Interviewer: What is the target, and where does the binder sit on it?

Designer: It is a CHY-type domain-containing protein from Actinomycetes. The binder, an antibody Fv, is modelled against a site made of histidine-bearing helices, neighbouring loops and the C-terminal tail.

Interviewer: Here is the target sequence: MADPLIGGVGCPHWSTSRDIVAIRFHCCGRTYPCLHCHDEAEGHRIVTWPRALFDTGDAVLCRACGHWMTVQAYLDSGSCCPGCAASFNPGCSRHAHLYFDVDGV

And here is the starting antibody: VH: EVQLVQSGAEVKKPGSSVKVSCKASGGTSTDYADSWVRQAPGQGLEWMGVIGTYNGDINYAQKFQGRVTITADESTSTAYMELSSLRSEDTAVYYCARNLDYYSEESPGYWGQGTLVTVSS VL: NFMLTQPHSVSESPGKTVTISCTRSSGKVFYSLVQWYQQRPGSAPTTVIYESDLRLSGVPDRFSGSIDSSSNSASLTISGLKTEDEADYYCQSYASRTKTAVFGGGTKLTVL

Backbone model:
């Protein structure tokens, strides 16, 4: 059994206690803890979430409590889950350009 | 530590193509990206494109789309950049650079020595 | 599409501190990684700062990077200036939609 997404922490690439965010990737709709986990499991290019969808849809998962966020809610979160107040690794939001079309945000 | 060694200087005629190589040695990482950057005489750095070895992802600057081809041969640890339909304004030093674009706290930023390409009639 | 704007030149005396700015024209600079490169005359560039505030191994701790969200800029700060710091400095960041990179125009640092 693979590690559970909800209740798990980190992945083979990131393993701090604050690595509790997973991304639902726009290109495929599947959820992974990081870009590398996606690329190891998938054979397609990552497509960033378009700005038109920032206020809709389940894009970011808090693995501590199972709370889903839109892209915009995540970017506005201050690295803190709005559902359970758990702290996220702030480095994840600094890499937002890898997952979301933030060129105009 | 990684060393990037590029092929030697080239003199080319307008309308021709050039292919610059960049051989890596000394590294063991499998998750890296090789970028190509040029610098015309007296000018700043201009990003041309990148190839990521992790998934083979290739992205080009729009200015060079259709004229540049970036490839890699992992068996020889060598990346290549080919620029076609050369013009005099393509005269520049061409650099390869390696970095880890994702999640590395100790990611080395390595640059090749540069390859001068002169385009003249 | 965005631009990274740097001052054309800065100068300061040995032993002093200089800050080189890099202002992003659209999109928050915080959401993208910023790299800083040093290029001495006649040489290839070298990486000084990556991921906005991390020093490459071997870079003196008098070099530091930072982000200022209110001005939407990144900064390279060099304290204890030495004559060997005289170089061109470039910032670089990423465009997320196209997965491409953009350089700033470069800043010539003179130490006098």
């Amino acid at each position: 059994m693979a590690d559970p997404l909800i209740g798990g922490v980190g992945c083979p690439h990131w393993s701090t206690s604050r690595d509790i965010v997973a991304i639902r990737f726009h290109c495929c709709g599947r959820t992974y803890p990081c870009l590398h986990c996606h690329d190891e499991a998938e054979g397609h290019r990552i497509v960033t979430w378009p700005r038109a969808l920032f206020d809709t849809g389940d894009a970011v998962l808090c693995r501590a409590c199972g709370h889903w966020m839109t892209v915009q809610a995540y970017l506005d979160s201050g690295s803190c889950c709005p559902g359970c107040a758990a702290s996220f690794n702030p480095g994840c939001s600094r890499h937002a350009h890898l997952y979301f079309d933030v060129d105009g945000v | 530590e990684v060393q990037l060694v590029q092929s030697g200087a080239e003199v080319k005629k307008p309308g021709s193509s050039v292919k610059v190589s960049c051989k890596a040695s000394g590294g063991t990482s499998t998750d890296y990206a090789d970028s190509w950057v040029r610098q015309a005489p007296g000018q700043g750095l201009e990003w041309m494109g990148v190839i990521g070895t992790y998934n083979g992802d290739i992205n080009y600057a729009q200015k060079f789309q259709g004229r540049v081809t970036i490839t890699a041969d992992e068996s020889t640890s060598t990346a290549y950049m080919e620029l076609s339909s050369l013009r005099s304004e393509d005269t520049a030093v061409y650099y390869c650079a390696r970095n880890l674009d994702y999640y590395s706290e100790e990611s080395p930023g390595y640059w090749g020595q540069g390859t001068l390409v002169t385009v003249s009639s | 599409n965005f631009m990274l704007t740097q001052p054309h030149s800065v100068s300061e005396s040995p032993g002093k501190t200089v800050t080189i700015s890099c202002t992003r024209s659209s999109g928050k600079v915080f959401y993208s990684l910023v790299q800083w490169y040093q290029q001495r005359p006649g040489s290839a560039p070298t990486t000084v700062i990556y991921e906005s505030d991390l020093r490459l191994s071997g870079v003196p701790d008098r070099f530091s990077g930072s982000i200022d969200s209110s001005s939407n800029s990144a900064s390279l700060t060099i304290s204890g200036l030495k004559t060997e710091d005289e170089a061109d400095y470039y910032c670089q960041s990423y465009a997320s939609r196209t997965k491409t990179a953009v350089f700033g125009g470069g800043t010539k640092l003179t130490v006098l």

How should we read the comparisons?

Designer: All structures and binding outcomes are computational predictions, and none has been measured. Each step mutates the reference, meaning the best design so far, and is compared with it. Residues are numbered sequentially along each chain, not by an antibody scheme.

Interviewer: We begin with light-chain Y94F/S96T, in CDR-L3. What happens?

Designer: The pair is predicted to destabilize the complex. Both original residues rest against target H97, and the serine also hydrogen-bonds to target F100, V102 and D103. The variant cannot be placed reliably, so neither the lost hydroxyl nor the added methyl can be singled out.

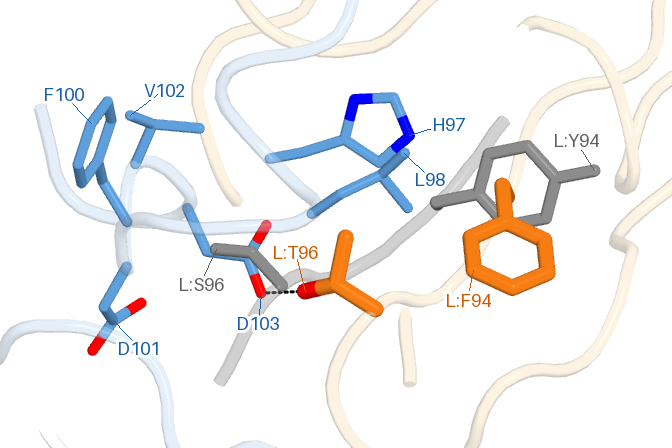
Light-chain Y94F/S96T beside target H97, F100, V102 and D103, with old side chains gray, new ones orange and target residues blue. These views use one predicted model apiece and draw its polar contacts as dashes; the text counts only contacts that most of the models share.

Interviewer: What about heavy-chain Y102N with light-chain S32H?

Designer: Predicted stability falls. The CDR-H3 tyrosine lies against target L35 and H36, and the CDR-L1 serine against target H97. The variant's binding position is too uncertain to show what replaces those contacts.

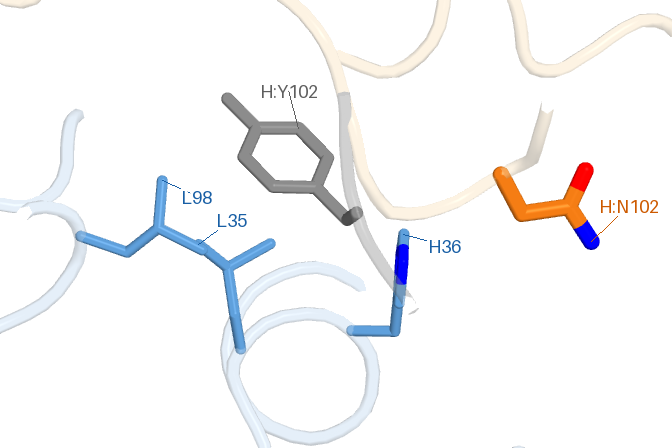
Heavy-chain Y102N, laid onto the earlier design's pose, near target L35, H36 and L98.

Interviewer: And light-chain G27R/K28G?

Designer: This too is expected to destabilize the complex. These CDR-L1 residues make backbone hydrogen bonds with target D103 and V105. Moving the flexible glycine might disturb that pairing, but there is no dependable model of the variant to check.

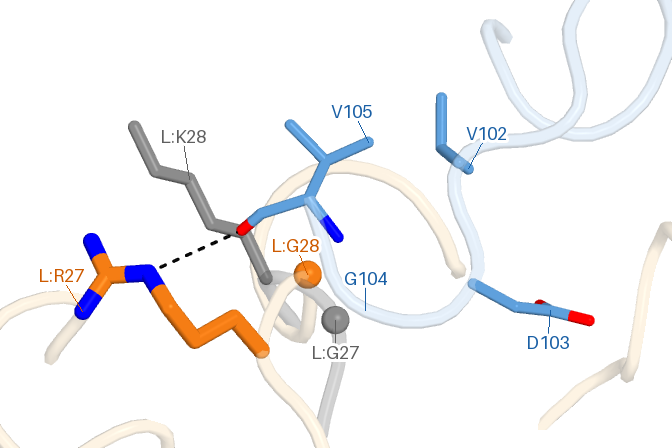
Light-chain G27R/K28G alongside target V102 through V105.

Interviewer: What does light-chain F30L do in the same loop?

Designer: It leaves predicted stability about the same, so the reference stays. Phenylalanine presses against target S93 and R94, whereas leucine only grazes them. Elsewhere, light-chain R97 gains a salt bridge to target D101. The aromatic ring seems dispensable.

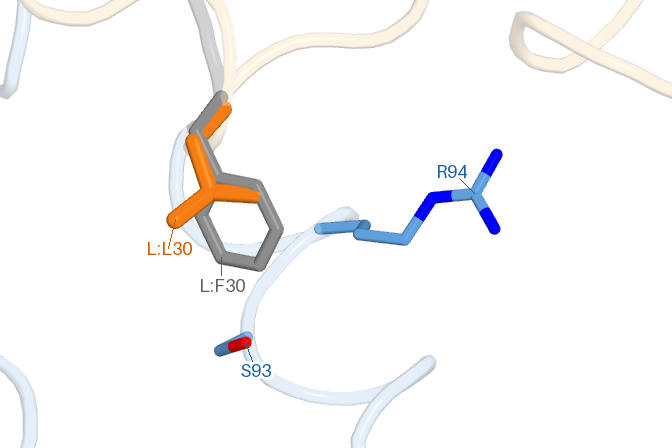
Light-chain F30L with target S93 and R94.

Interviewer: How does heavy-chain Y102T fare?

Designer: It is predicted neither to stabilize nor to destabilize the complex, and is not kept. Threonine gives up the packing against target L35 and merely brushes target H36, suggesting that the tyrosine's contacts contribute little here.

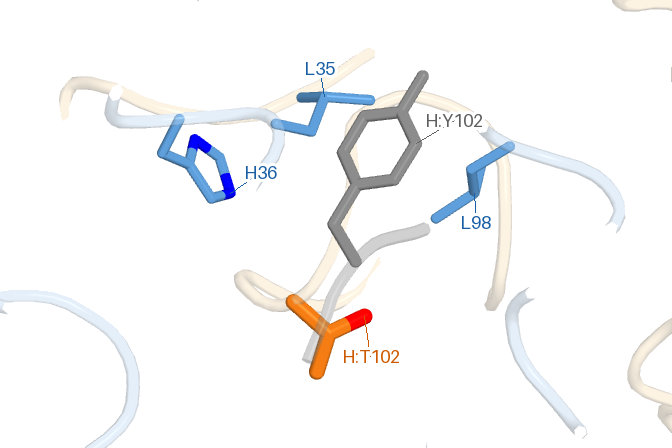
Heavy-chain Y102T near target L35, H36 and L98.

Interviewer: Next is heavy-chain D57F with light-chain S32F.

Designer: Together they are predicted to stabilize the complex greatly, and this becomes the reference. In CDR-H2, phenylalanine gives up a salt bridge to target R45 but lies against both H44 and R45. The light-chain phenylalanine keeps serine's contact with target H97 and also reaches target V102. Heavy-chain Y54 gains hydrogen bonds to the target backbone, while light-chain R24 loses a salt bridge. Aromatic rings can cover histidine, arginine and valine surfaces well, which may explain the gain, although this step cannot divide the credit.

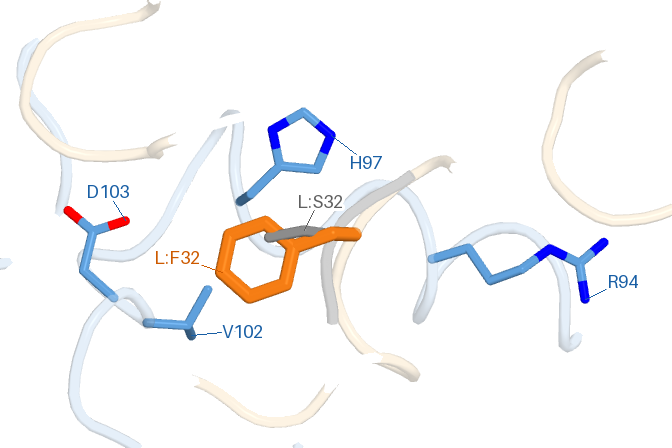
Light-chain S32F among target R94, H97, V102 and D103.

Interviewer: What comes of light-chain F30L/L33V?

Designer: The complex is predicted to be more stable, and both mutations carry forward. The new leucine only skims target S93 and R94. Valine keeps the backbone hydrogen bond to target R94 but withdraws from target H95, which now hydrogen-bonds to light-chain E51. Heavy-chain Y54 loses its recent hydrogen bonds. Since F30L alone was neutral, the smaller valine may be responsible, though that comparison had a different background.

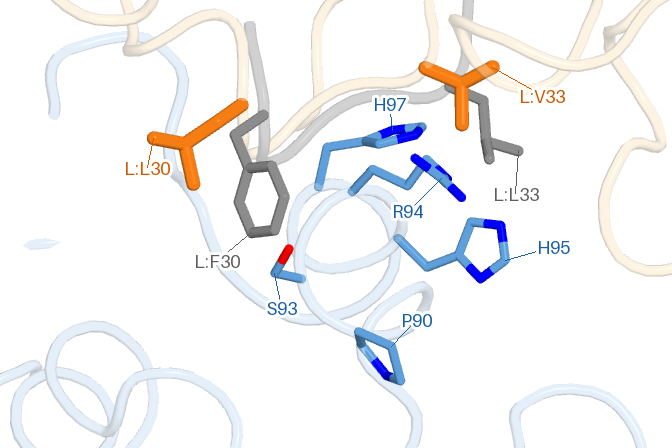
Light-chain F30L/L33V beside target S93, R94, H95 and H97.

Interviewer: And light-chain K28R?

Designer: Computed stability is essentially unchanged, so lysine stays. Either long, positive side chain rests against target V105, and arginine's larger head finds no new partner.

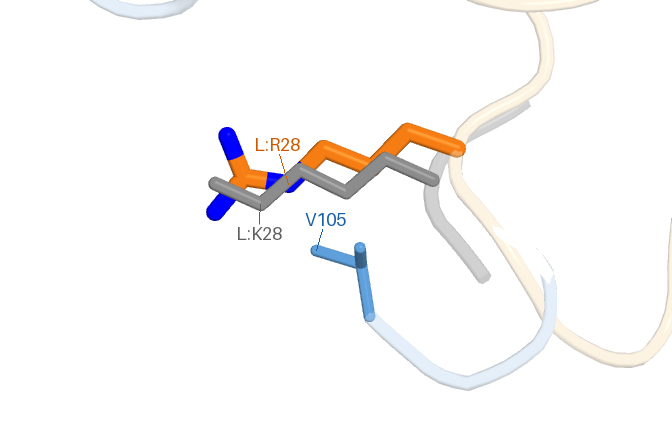
Light-chain K28R next to target V105.

Interviewer: What is the result for light-chain E51P/R97N?

Designer: Destabilization is predicted. In CDR-L2, glutamate forms a salt bridge with target R94 and a hydrogen bond with target H95, whereas proline holds no lasting contact. In CDR-L3, asparagine still touches target D101 and D103 but lacks arginine's salt bridges to them. Each mutation removes a complementary charge, so either could contribute.

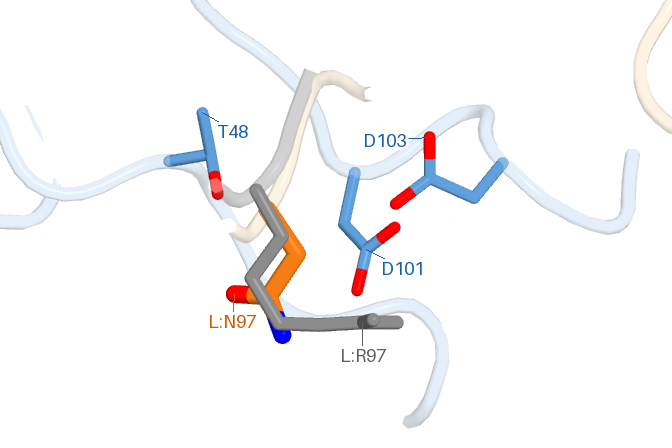
Light-chain R97N with target T48, D101 and D103.

Interviewer: How about light-chain Y31T/F32T?

Designer: That is predicted to destabilize the complex severely. The tyrosine nestles among target L75, A96, V102 and V105, while the phenylalanine covers target H97 and V102. Threonines are probably too short to fill this largely nonpolar patch, though the variant has no trustworthy placement.

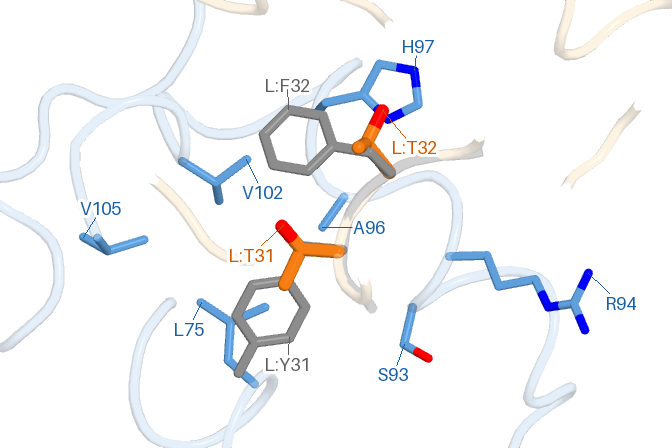
Light-chain Y31T/F32T amid target L75, A96, H97, V102 and V105.

Interviewer: What does heavy-chain I58T do?

Designer: It is predicted to stabilize the complex and joins the reference. Isoleucine hardly reaches target R45, but with threonine this CDR-H2 position hydrogen-bonds to it through the backbone. Heavy-chain F57 regains contact with target H44, and heavy-chain D101 and Y103 gain hydrogen bonds to target H36 and D39, respectively. The side chain's effect looks indirect, perhaps letting the loop settle differently.

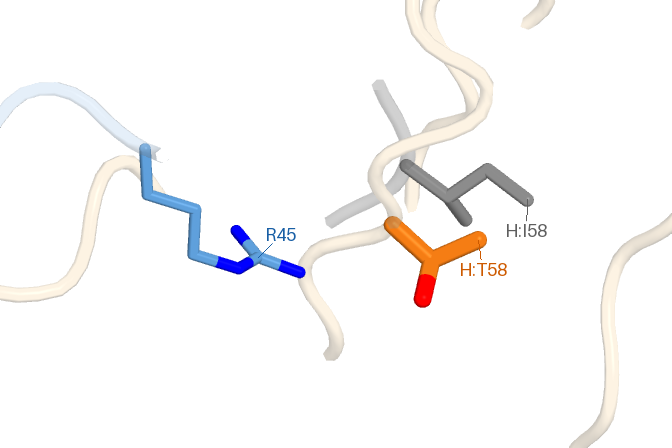
Heavy-chain I58T beside target R45.

Interviewer: Then heavy-chain Y54K with light-chain V33W?

Designer: A large loss of stability is predicted. Lysine keeps contact with target D39 but loses tyrosine's packing against target E40. Tryptophan spreads across target R94, H95, H97 and L98, yet loses valine's backbone hydrogen bond to R94. The bond from heavy-chain T58 to target R45 also disappears. The extra bulk may shift the interface, but the two mutations are not separated.

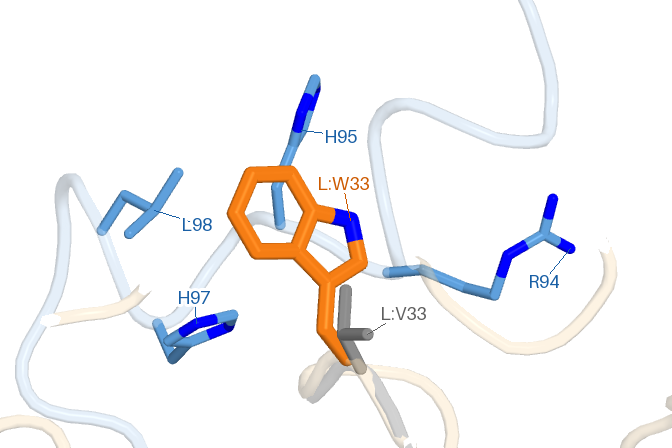
Light-chain V33W against target R94, H95, H97 and L98.

Interviewer: What follows from heavy-chain N59R with light-chain Y31G?

Designer: They are expected to destabilize the complex sharply, and no reliable bound arrangement emerges. The asparagine hydrogen-bonds to target R45, so arginine could bring like charges together. Glycine removes the ring that sits among target L75, S93, A96, V102 and V105. Either change could be costly.

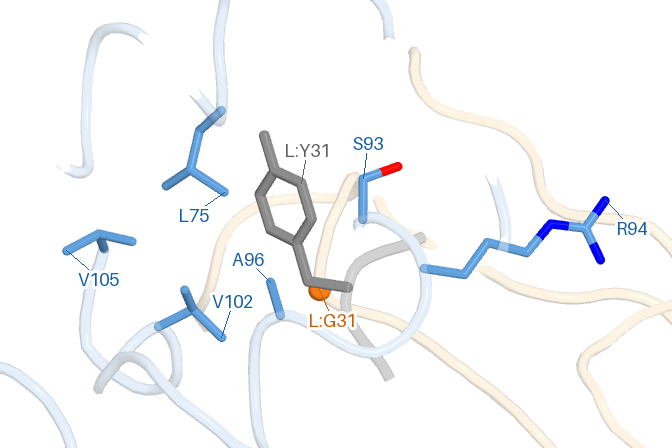
Light-chain Y31G with target L75, S93, A96, V102 and V105.

Interviewer: And heavy-chain F57A/T58E?

Designer: The modelled complex is less stable. Phenylalanine's packing against target H44 and R45 is lost, as is threonine's backbone hydrogen bond, and both replacements only graze R45. Glutamate forms no salt bridge there, so a nearby opposite charge does not guarantee a pairing.

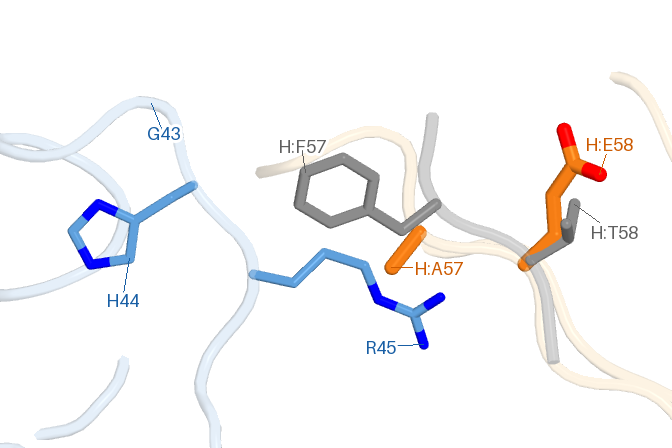
Heavy-chain F57A/T58E near target G43, H44 and R45.

Interviewer: How does heavy-chain Y54N with light-chain F32D compare?

Designer: Strong destabilization is predicted. The pair removes one ring from target D39 and E40 and another from target H97 and V102. Burying aspartate beside valine would probably be unfavorable, but the variant's geometry is too uncertain to confirm that.

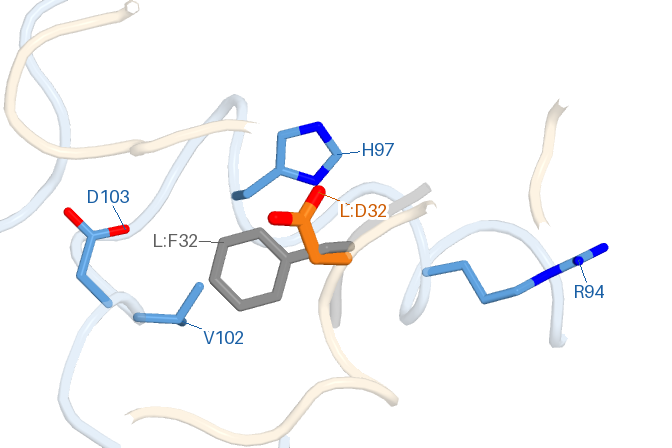
Light-chain F32D beside target R94, H97, V102 and D103.

Interviewer: What about light-chain F32S alone?

Designer: Restoring the starting serine is predicted to destabilize the complex greatly. It still touches target H97 and gains a backbone hydrogen bond with target R94, but no longer reaches target V102. Heavy-chain hydrogen bonds to target H36 and D39 vanish too. This step isolates the phenylalanine and suggests that its span from histidine to valine helps seat the wider interface.

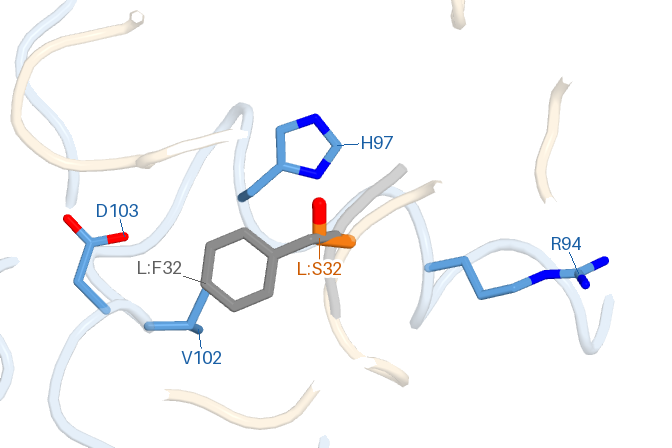
Light-chain F32S among target R94, H97, V102 and D103.

Interviewer: And heavy-chain D101S with light-chain S96T?

Designer: The prediction is a destabilized complex. The CDR-H3 serine loses aspartate's hydrogen bond to target H36. The light-chain threonine keeps the bonds to target D103 and adds packing against target T48 and D101, while its bond to the target backbone moves from V102 to H97. Both steps containing S96T fare worse, but it never appears alone.

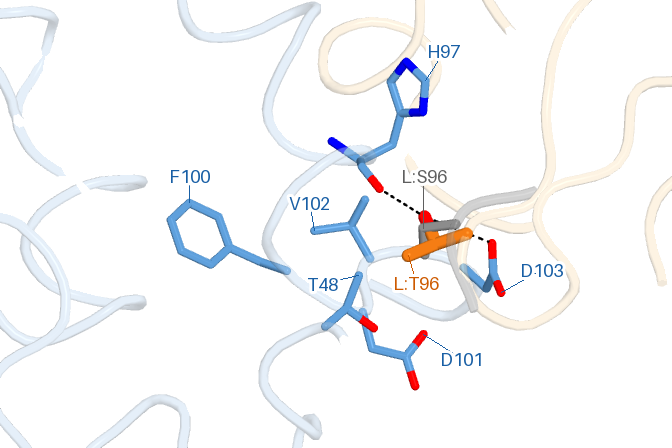
Light-chain S96T with target T48, H97, D101, V102 and D103.

Interviewer: Which design ranks best overall?

Designer: The one carrying heavy-chain D57F/I58T and light-chain F30L/S32F/L33V. Its complex is predicted to be far more stable than the starting one, and its interface is confidently modelled.

Its sequence is: VH: EVQLVQSGAEVKKPGSSVKVSCKASGGTSTDYADSWVRQAPGQGLEWMGVIGTYNGFTNYAQKFQGRVTITADESTSTAYMELSSLRSEDTAVYYCARNLDYYSEESPGYWGQGTLVTVSS VL: NFMLTQPHSVSESPGKTVTISCTRSSGKVLYFVVQWYQQRPGSAPTTVIYESDLRLSGVPDRFSGSIDSSSNSASLTISGLKTEDEADYYCQSYASRTKTAVFGGGTKLTVL

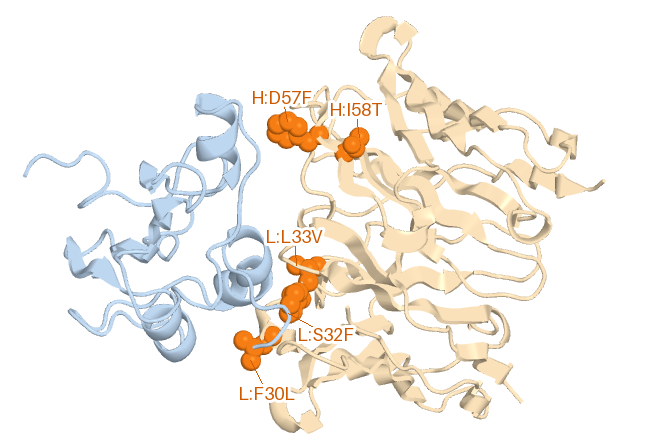
The whole final complex, with the target pale blue, the binder pale orange and side chains that differ from the start as orange spheres.

Interviewer: So what does this target want from a binder?

Designer: The predictions favor aromatic cover around target H97 and V102. The clearest case is light-chain F32. Its neighbour Y31 fills the patch formed by target L75, A96, V102 and V105, though its support comes from paired mutations. Compact valine appears to suit light-chain position 33, keeping a backbone bond to target R94.

Around target H44 and R45, they favor heavy-chain T58, and probably a ring at heavy-chain position 57. Heavy-chain Y54 lies nearby against target D39 and E40. The preferred design also keeps complementary polar partners: light-chain E51 and D53 for target R94, light-chain S96 and R97 for the target's acidic tail, and heavy-chain D101 for target H36.

Light-chain positions 28 and 30 and heavy-chain position 102 tolerate the single substitutions tried. The predictions argue against shrinking the central CDR-L1 rings and, less certainly, against crowding light-chain position 33, moving the CDR-L1 glycine or removing salt bridges with nothing to replace them.